Interviewer: What is the target?

Designer: A peroxiredoxin from Bacillota, a member of an enzyme family that reduces peroxides. The structures and binding effects discussed here are computed, not measured, and may be mistaken.

Interviewer: Here is the target sequence: MAKLTVGDKLPNFTFDTPYQKGLSMYEELKKAPKTALVFLRYYGCPFCQFDMHSYEVSYDKITASGNQFFVVLQSDPDKLKKTLAGHPLPFPIICDPQMKLYKELEIPDGTGMTLAGPNTMTKAAAVKAAGYQHGDYEGIETQLPATFAVDQSGTVTYVHYAEFIDDSATDKQLIDLLA

And the starting minibinder, with 71 residues: MSKEEELSQKILERLREAMKKLSGKPRPFVKSELQKKIEEYLAEFSNESSYSEEDMAKVKERLEDFLDVLF

Modelled complex:
């Protein structure tokens, strides 16, 4: 499939979370007027841990208008369930350990692109200062993030393919996107 | 652009090329090799006129933080 642009239809797919299996994306889209899909890398990545913490802290603001979001990780659902047992998150995580969704949506893995950009080192310092440490590796290490928003019909209303490893959605961006 | 940002950008470009050559190697080896490259590149730039010892030390710390987060 080609990269998505605004106005395209998001392909329907089934997916697992750490807690539920065999969910349908298009059935989930019906539960809110707007849905964001936030593709990160994998749970052991300190950038992803930092981002997901910011989404947790800002969760009420992000969802204040009755809209929803999903984080997508290359993480295995059963392994992630064990990891999250001590710290559940308020948003669902789509587990794509075979990178089927990443490949279908043509989210770059960074092999032909730089991983680090002008803000990467500043974010890495903040991530380390917050105490996040690198966990287990899952999927493709050079996987880049991406963010999509879709309406209830699956029509894409926003798309961002990251150029750099730190160029994932911030909680402020999700607040604005799902307002 | 600050001198720190300029130096960081130059070293990151060199590290990207080094990372490509280390593709497929064990991750502790990759991290160790990139740490050596950081020292090497900083030494090369220490003899160029534009960068203070303070700027060099700050860039080194941030590059090491970057490797700790990435690896």
């Amino acid at each position: 499939m080609a990269k998505l642009t605004v106005g395209d239809k998001l392909p329907n797919f089934t997916f697992d979370t750490p807690y539920q299996k065999g969910l349908s994306m298009y059935e989930e889209l019906k539960k809110a007027p707007k849905t964001a899909l936030v593709f990160l890398r994998y749970y052991g990545c300190p950038f992803c841990q930092f981002d997901m913490h910011s989404y947790e802290v800002s969760y009420d603001k992000i969802t204040a208008s009755g809209n929803q979001f999903f984080v997508v990780l290359q993480s295995d659902p059963d392994k992630l369930k064990k990891t999250l047992a001590g710290h559940p998150l308020p948003f669902p995580i789509i587990c794509d350990p075979q990178m089927k969704l990443y490949k279908e949506l043509e989210i770059p893995d960074g092999t032909g692109m730089t991983l680090a950009g002008p803000n990467t080192m500043t974010k890495a310092a903040a991530v380390k200062a917050a105490g996040y440490q690198h966990g287990d590796y899952e999927g493709i290490e050079t996987q880049l993030p991406a963010t999509f928003a879709v309406d209830q019909s699956g029509t894409v209303t926003y798309v961002h393919y990251a150029e750099f490893i730190d160029d994932s959605a911030t909680d402020k961006q999700l607040i604005d996107l799902l307002a | 652009m600050s001198k720190e940002e300029e130096l960081s950008q130059k070293i990151l470009e060199r590290l990207r090329e080094a990372m490509k050559k280390l593709s497929g190697k064990p991750r502790p080896f990759v991290k160790s090799e990139l740490q050596k490259k950081i020292e090497e590149y900083l030494a090369e730039f220490s003899n160029e006129s534009s960068y203070s010892e303070e700027d060099m030390a700050k860039v080194k710390e941030r590059l090491e933080d970057f490797l700790d987060v990435l690896f």

Where does it sit?

Designer: Its three helices meet a largely hydrophobic surface including target P46, F47, A116, M121, A124 and V127. Target K128 and E141 form salt bridges with it.

Interviewer: What happens with V69M/F71A, at the binder's C-terminus?

Designer: The candidate is inferior by the score, with no reliable placement on the target. V69 in the parent sequence nestles against target P46, F47, A124 and V127, while F71 hydrogen-bonds through its backbone to target Y137. Methionine may fit poorly, or the ring may be missed. We keep neither substitution.

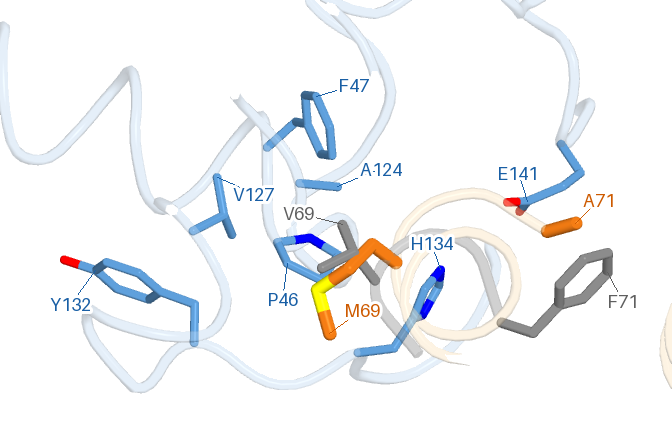
V69M/F71A near target P46, F47, A124 and V127, with old side chains gray, new ones orange and target residues blue. Dashes in these pictures mark polar contacts in a single prediction; the description keeps to bonds found in a majority of the models.

Interviewer: And R16K/L70M?

Designer: Predicted affinity rises sharply. In helix 1, K16 touches target T114 and A116, though here without arginine's hydrogen bond to the A116 backbone. In helix 3, position 70 trades a backbone hydrogen bond with target H134 for contact with target F47 and I165. Flexible methionine plausibly suits those hydrophobic neighbours, but the credit is shared. Both substitutions enter the parent sequence.

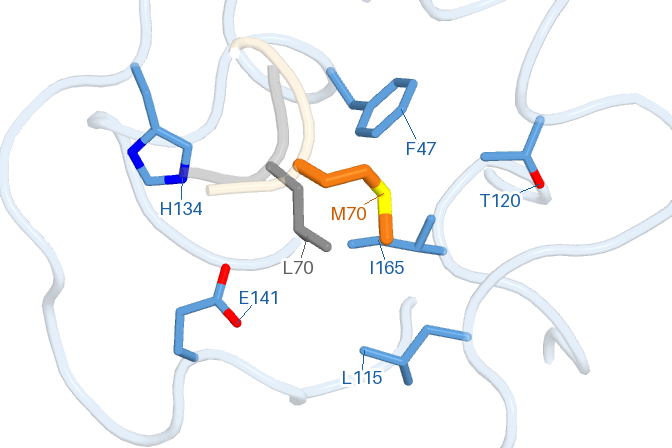
L70M with target F47, L115, H134 and I165.

Interviewer: How does L12R/F71Q fare?

Designer: The predicted effect is strongly negative, so both are dropped. R12 keeps leucine's contact with target M121 and adds a hydrogen bond to the target A116 backbone, while Q71 preserves the bond to Y137. Putting polar groups in place of hydrophobic ones may cost more than the new bond repays.

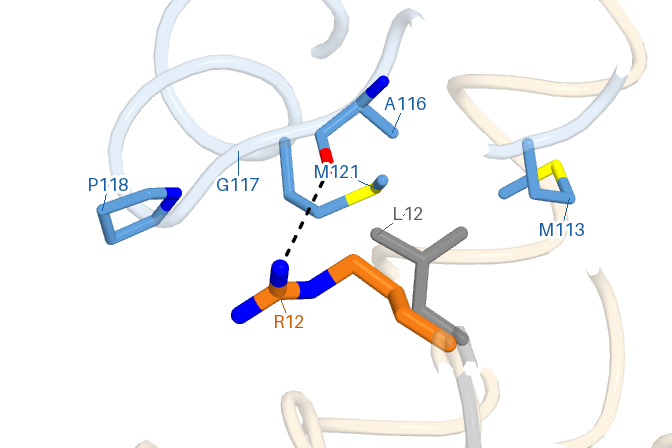
L12R near target A116, G117 and M121, with the old binder overlaid on the new pose.

Interviewer: What about K20H/R27N/L63W?

Designer: That candidate is far inferior by the score and is discarded. H20 loses lysine's contact with target T114 and only grazes G112. In helix 2, N27 replaces the salt bridge to target E141 with a hydrogen bond. W63 still meets target M121, but binder L12 no longer does. Lost charge pairing or tryptophan's bulk could be responsible.

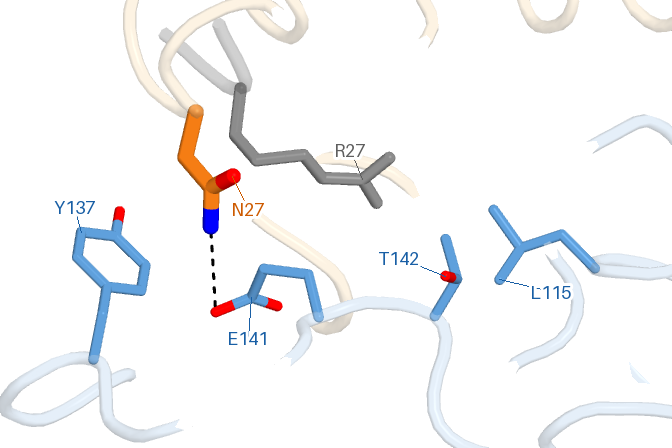
R27N beside target Y137 and E141.

Interviewer: And M19D alone?

Designer: Predicted affinity rises. Methionine makes no lasting contact from this helix 1 position, whereas aspartate touches target G112 and M113 and hydrogen-bonds to the M113 backbone. A short hydrogen-bond acceptor seems to suit this edge, and binder K16 and F66 now reach M113 too. D19 is carried forward.

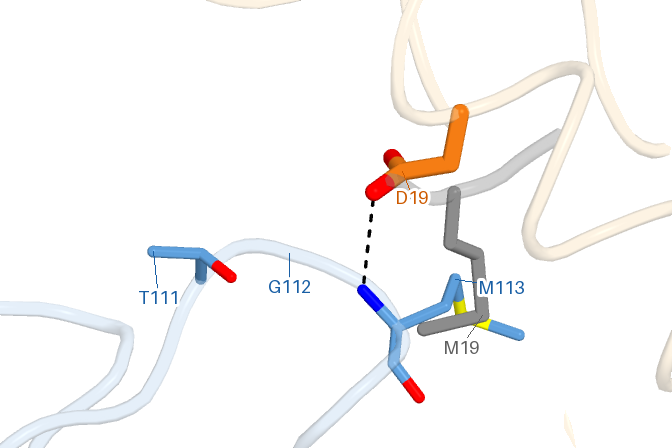
M19D beside target G112 and M113.

Interviewer: What does K3L/F66L do?

Designer: Its predicted effect is positive, and both join the parent sequence. Position 3 stays off the interface. L66 keeps phenylalanine's contacts with target T120 and M121 but gives up M113 and A116, while binder L67 and M70 gain M113. The smaller side chain may let its neighbours settle in, though its effect is not isolated.

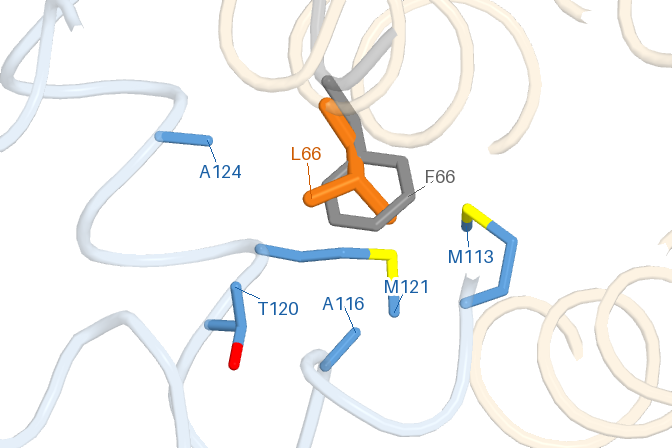
F66L among target M113, A116, T120, M121 and A124.

Interviewer: And M56N/V59A/K60R, in helix 3?

Designer: It is superior by the score, so all three are kept. None of these positions consistently touches the target, before or after. Binder Q9 gains contact with target M121, but the contacts do not really explain the improvement.

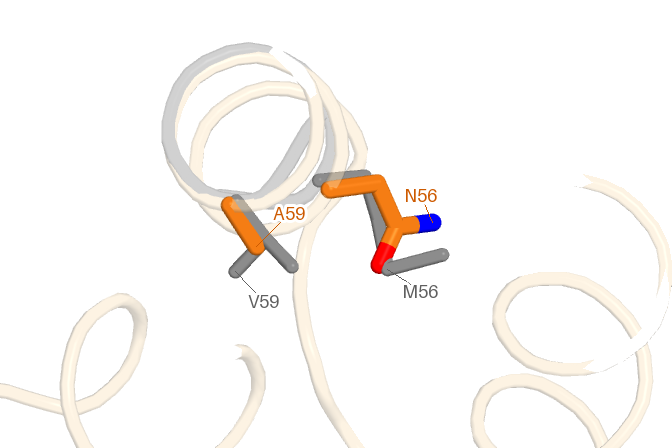
M56N and V59A, with no target residue close enough to draw.

Interviewer: What follows from K16S?

Designer: Predicted affinity falls. In the parent sequence, K16 now lies along target M113 and T114 and hydrogen-bonds to the A116 backbone. Serine retains only M113, and binder Q9 loses its hydrogen bond to the target P118 backbone. The position apparently needs reach, so lysine stays.

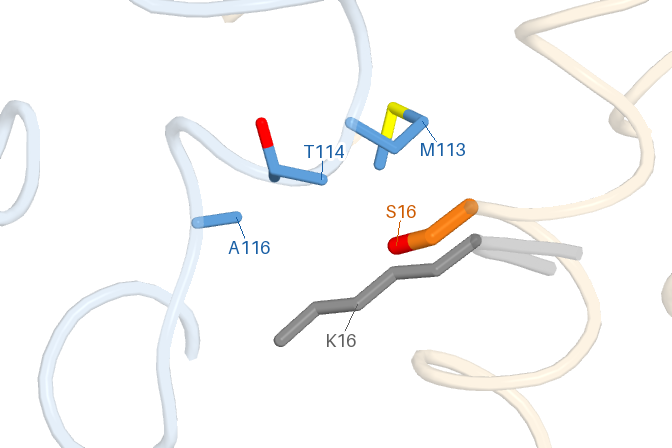
K16S near target M113, T114 and A116.

Interviewer: How about V30R, in helix 2?

Designer: The score is essentially unchanged, and valine stays. Arginine forms a salt bridge with target E141 where valine has no regular contact. Binder R27 already pairs with that glutamate, which may leave little to gain.

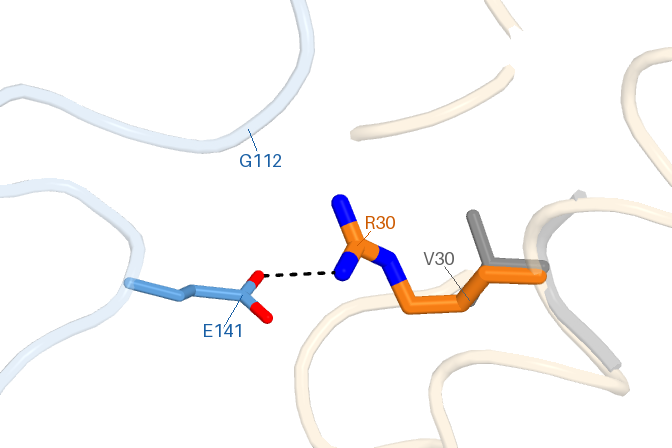
V30R with target G112 and E141.

Interviewer: And S8I/L34I/M70T?

Designer: The predicted effect is heavily negative, and none is retained. I8 and I34 preserve the contacts with target M121 and M113, respectively. M70 rests against target M113 and L115, but threonine merely brushes residues such as F47 and I165, and the binder shifts. Losing methionine's hydrophobic reach is a plausible cause, though unproven.

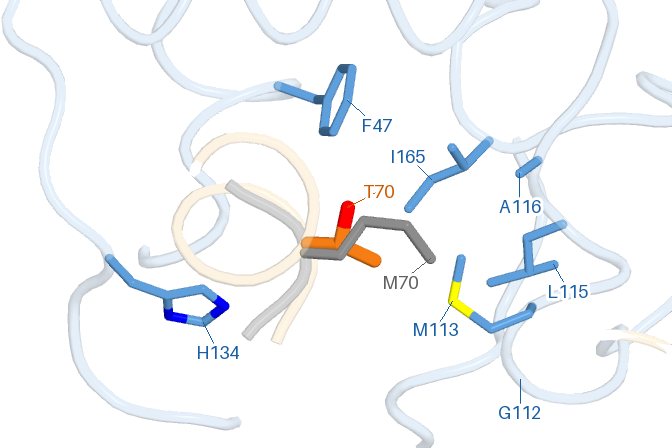
M70T near target F47, M113, L115 and I165.

Interviewer: What about D19K/L34A?

Designer: Predicted affinity falls steeply, and the complex cannot be modelled with confidence. Both original residues touch target M113. Lysine cannot accept a backbone hydrogen bond as aspartate can, and alanine removes much of leucine's hydrophobic surface. Either could matter, and the parent sequence stands.

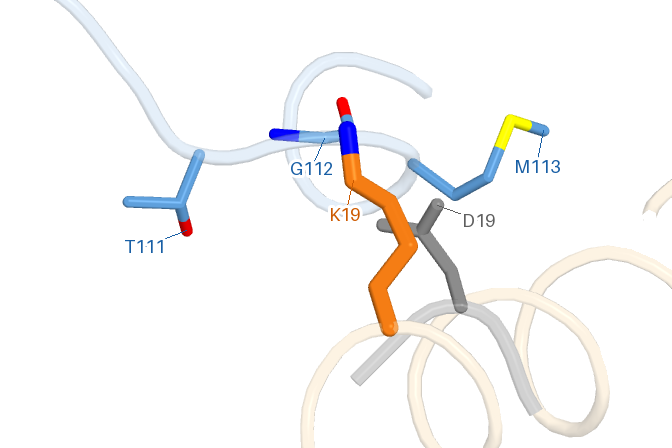
D19K near target G112 and M113, with the variant overlaid on the earlier pose.

Interviewer: And S8A, in helix 1?

Designer: The predicted effect is neutral. Alanine touches target M121 just as serine does, suggesting the hydroxyl is dispensable. The substitution is not adopted.

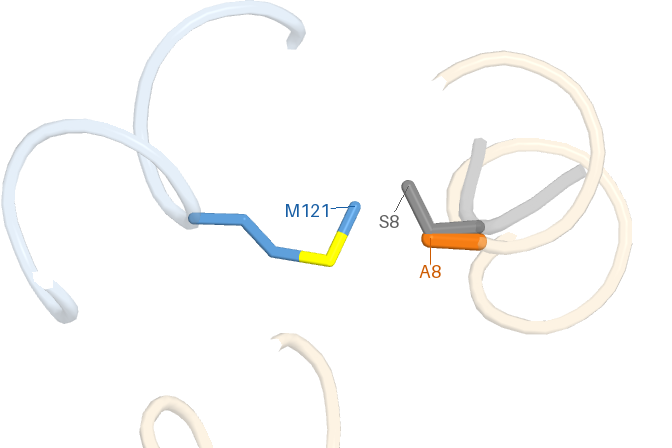
S8A beside target M121.

Interviewer: How does K20L/V30R compare?

Designer: It is inferior by the score, so neither is kept. L20 gains target T114, which K20 no longer reliably touches. R30 forms no salt bridge here, and binder R27 loses contact with target Y137. Since V30R alone is neutral, suspicion falls on K20L or the combination.

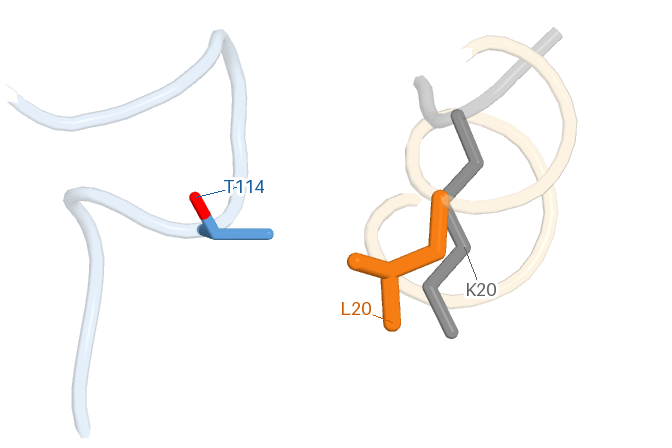
K20L beside target T114, with the old binder overlaid on the new pose.

Interviewer: And Q9E/L12A/L34A?

Designer: Predicted affinity falls a long way, with no dependable binding pose, and we discard it. Glutamate cannot donate the hydrogen bond Q9 makes to the target P118 backbone. The alanines shorten leucines that cover target A116, M121 and M113. Both candidates containing L34A lack a reliable pose, but neither isolates it.

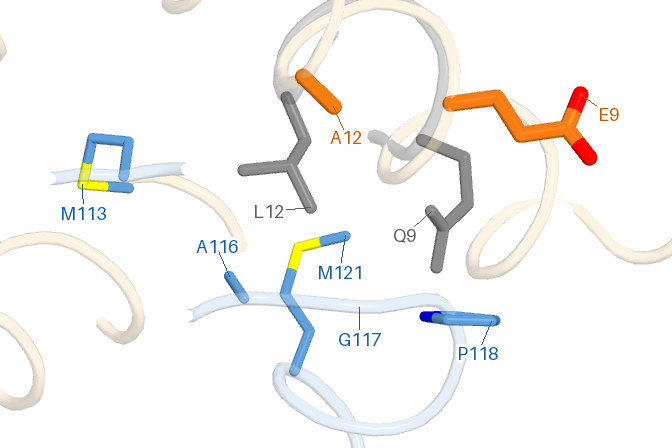
Q9E and L12A near target A116, P118 and M121, with the variant overlaid on the earlier pose.

Interviewer: What comes of R27Y/L67D?

Designer: It is much inferior by the score and is set aside. Y27 still lies against target Y137 and E141 but cannot form the salt bridge. D67 loses leucine's contact with target M113 and introduces a charge near that hydrophobic side chain. Both changes plausibly hurt.

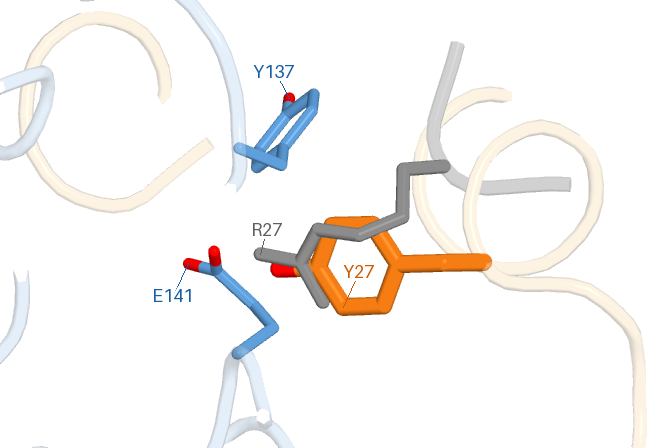
R27Y beside target Y137 and E141.

Interviewer: And S23M/S46G?

Designer: Predicted affinity holds about level. Neither binder position, 23 in a loop or 46 in helix 2, engages the target before or after. The serines remain.

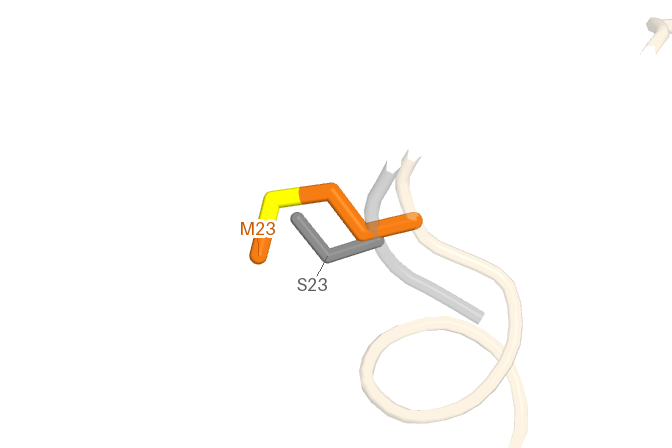
S23M, with no target residue near enough to show.

Interviewer: What about E61Q?

Designer: The score hardly moves. Neither side chain maintains target contact from this helix 3 position, so the charge seems unimportant. We keep glutamate.

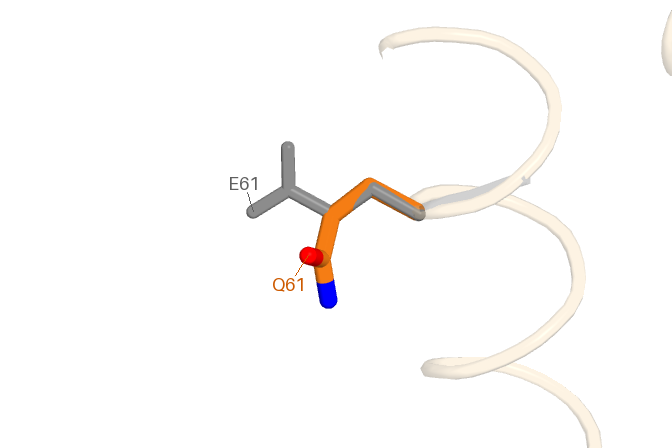
E61Q, with no target residue within drawing range.

Interviewer: Which design comes out best overall?

Designer: The one carrying K3L/R16K/M19D/M56N/V59A/K60R/F66L/L70M. It is far superior to the start by the score, with a confidently predicted interface.

Its sequence is: MSLEEELSQKILERLKEADKKLSGKPRPFVKSELQKKIEEYLAEFSNESSYSEEDNAKARERLEDLLDVMF

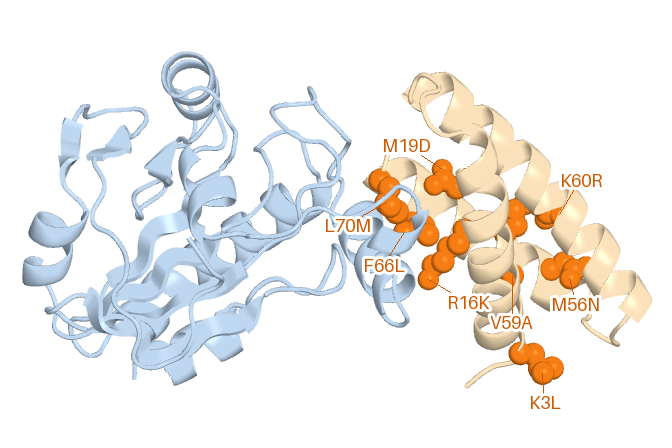
The final complex, with the target pale blue, the binder pale orange and side chains differing from the start as orange spheres.

Interviewer: So what does this target want from a binder?

Designer: The predictions favor hydrophobic cover around two target methionines: binder L12, L63 and L66 against M121, and L34, L67 and M70 against M113. Binder V69 sits by target P46 and F47, with F71 also meeting M113.

They also favor polar side chains that reach the target backbone: binder Q9 to P118, long K16 to A116, and short, acidic D19 to M113. Binder R27 pairs with target E141, while D65 and D68 pair with target K128, although those aspartates are never varied.

The predictions argue against shortening K16 and, less certainly because those substitutions come in groups, against shrinking the hydrophobic contacts, making them polar, or removing the positive charge at 27. An extra salt bridge or hydrogen bond does not by itself guarantee higher predicted affinity.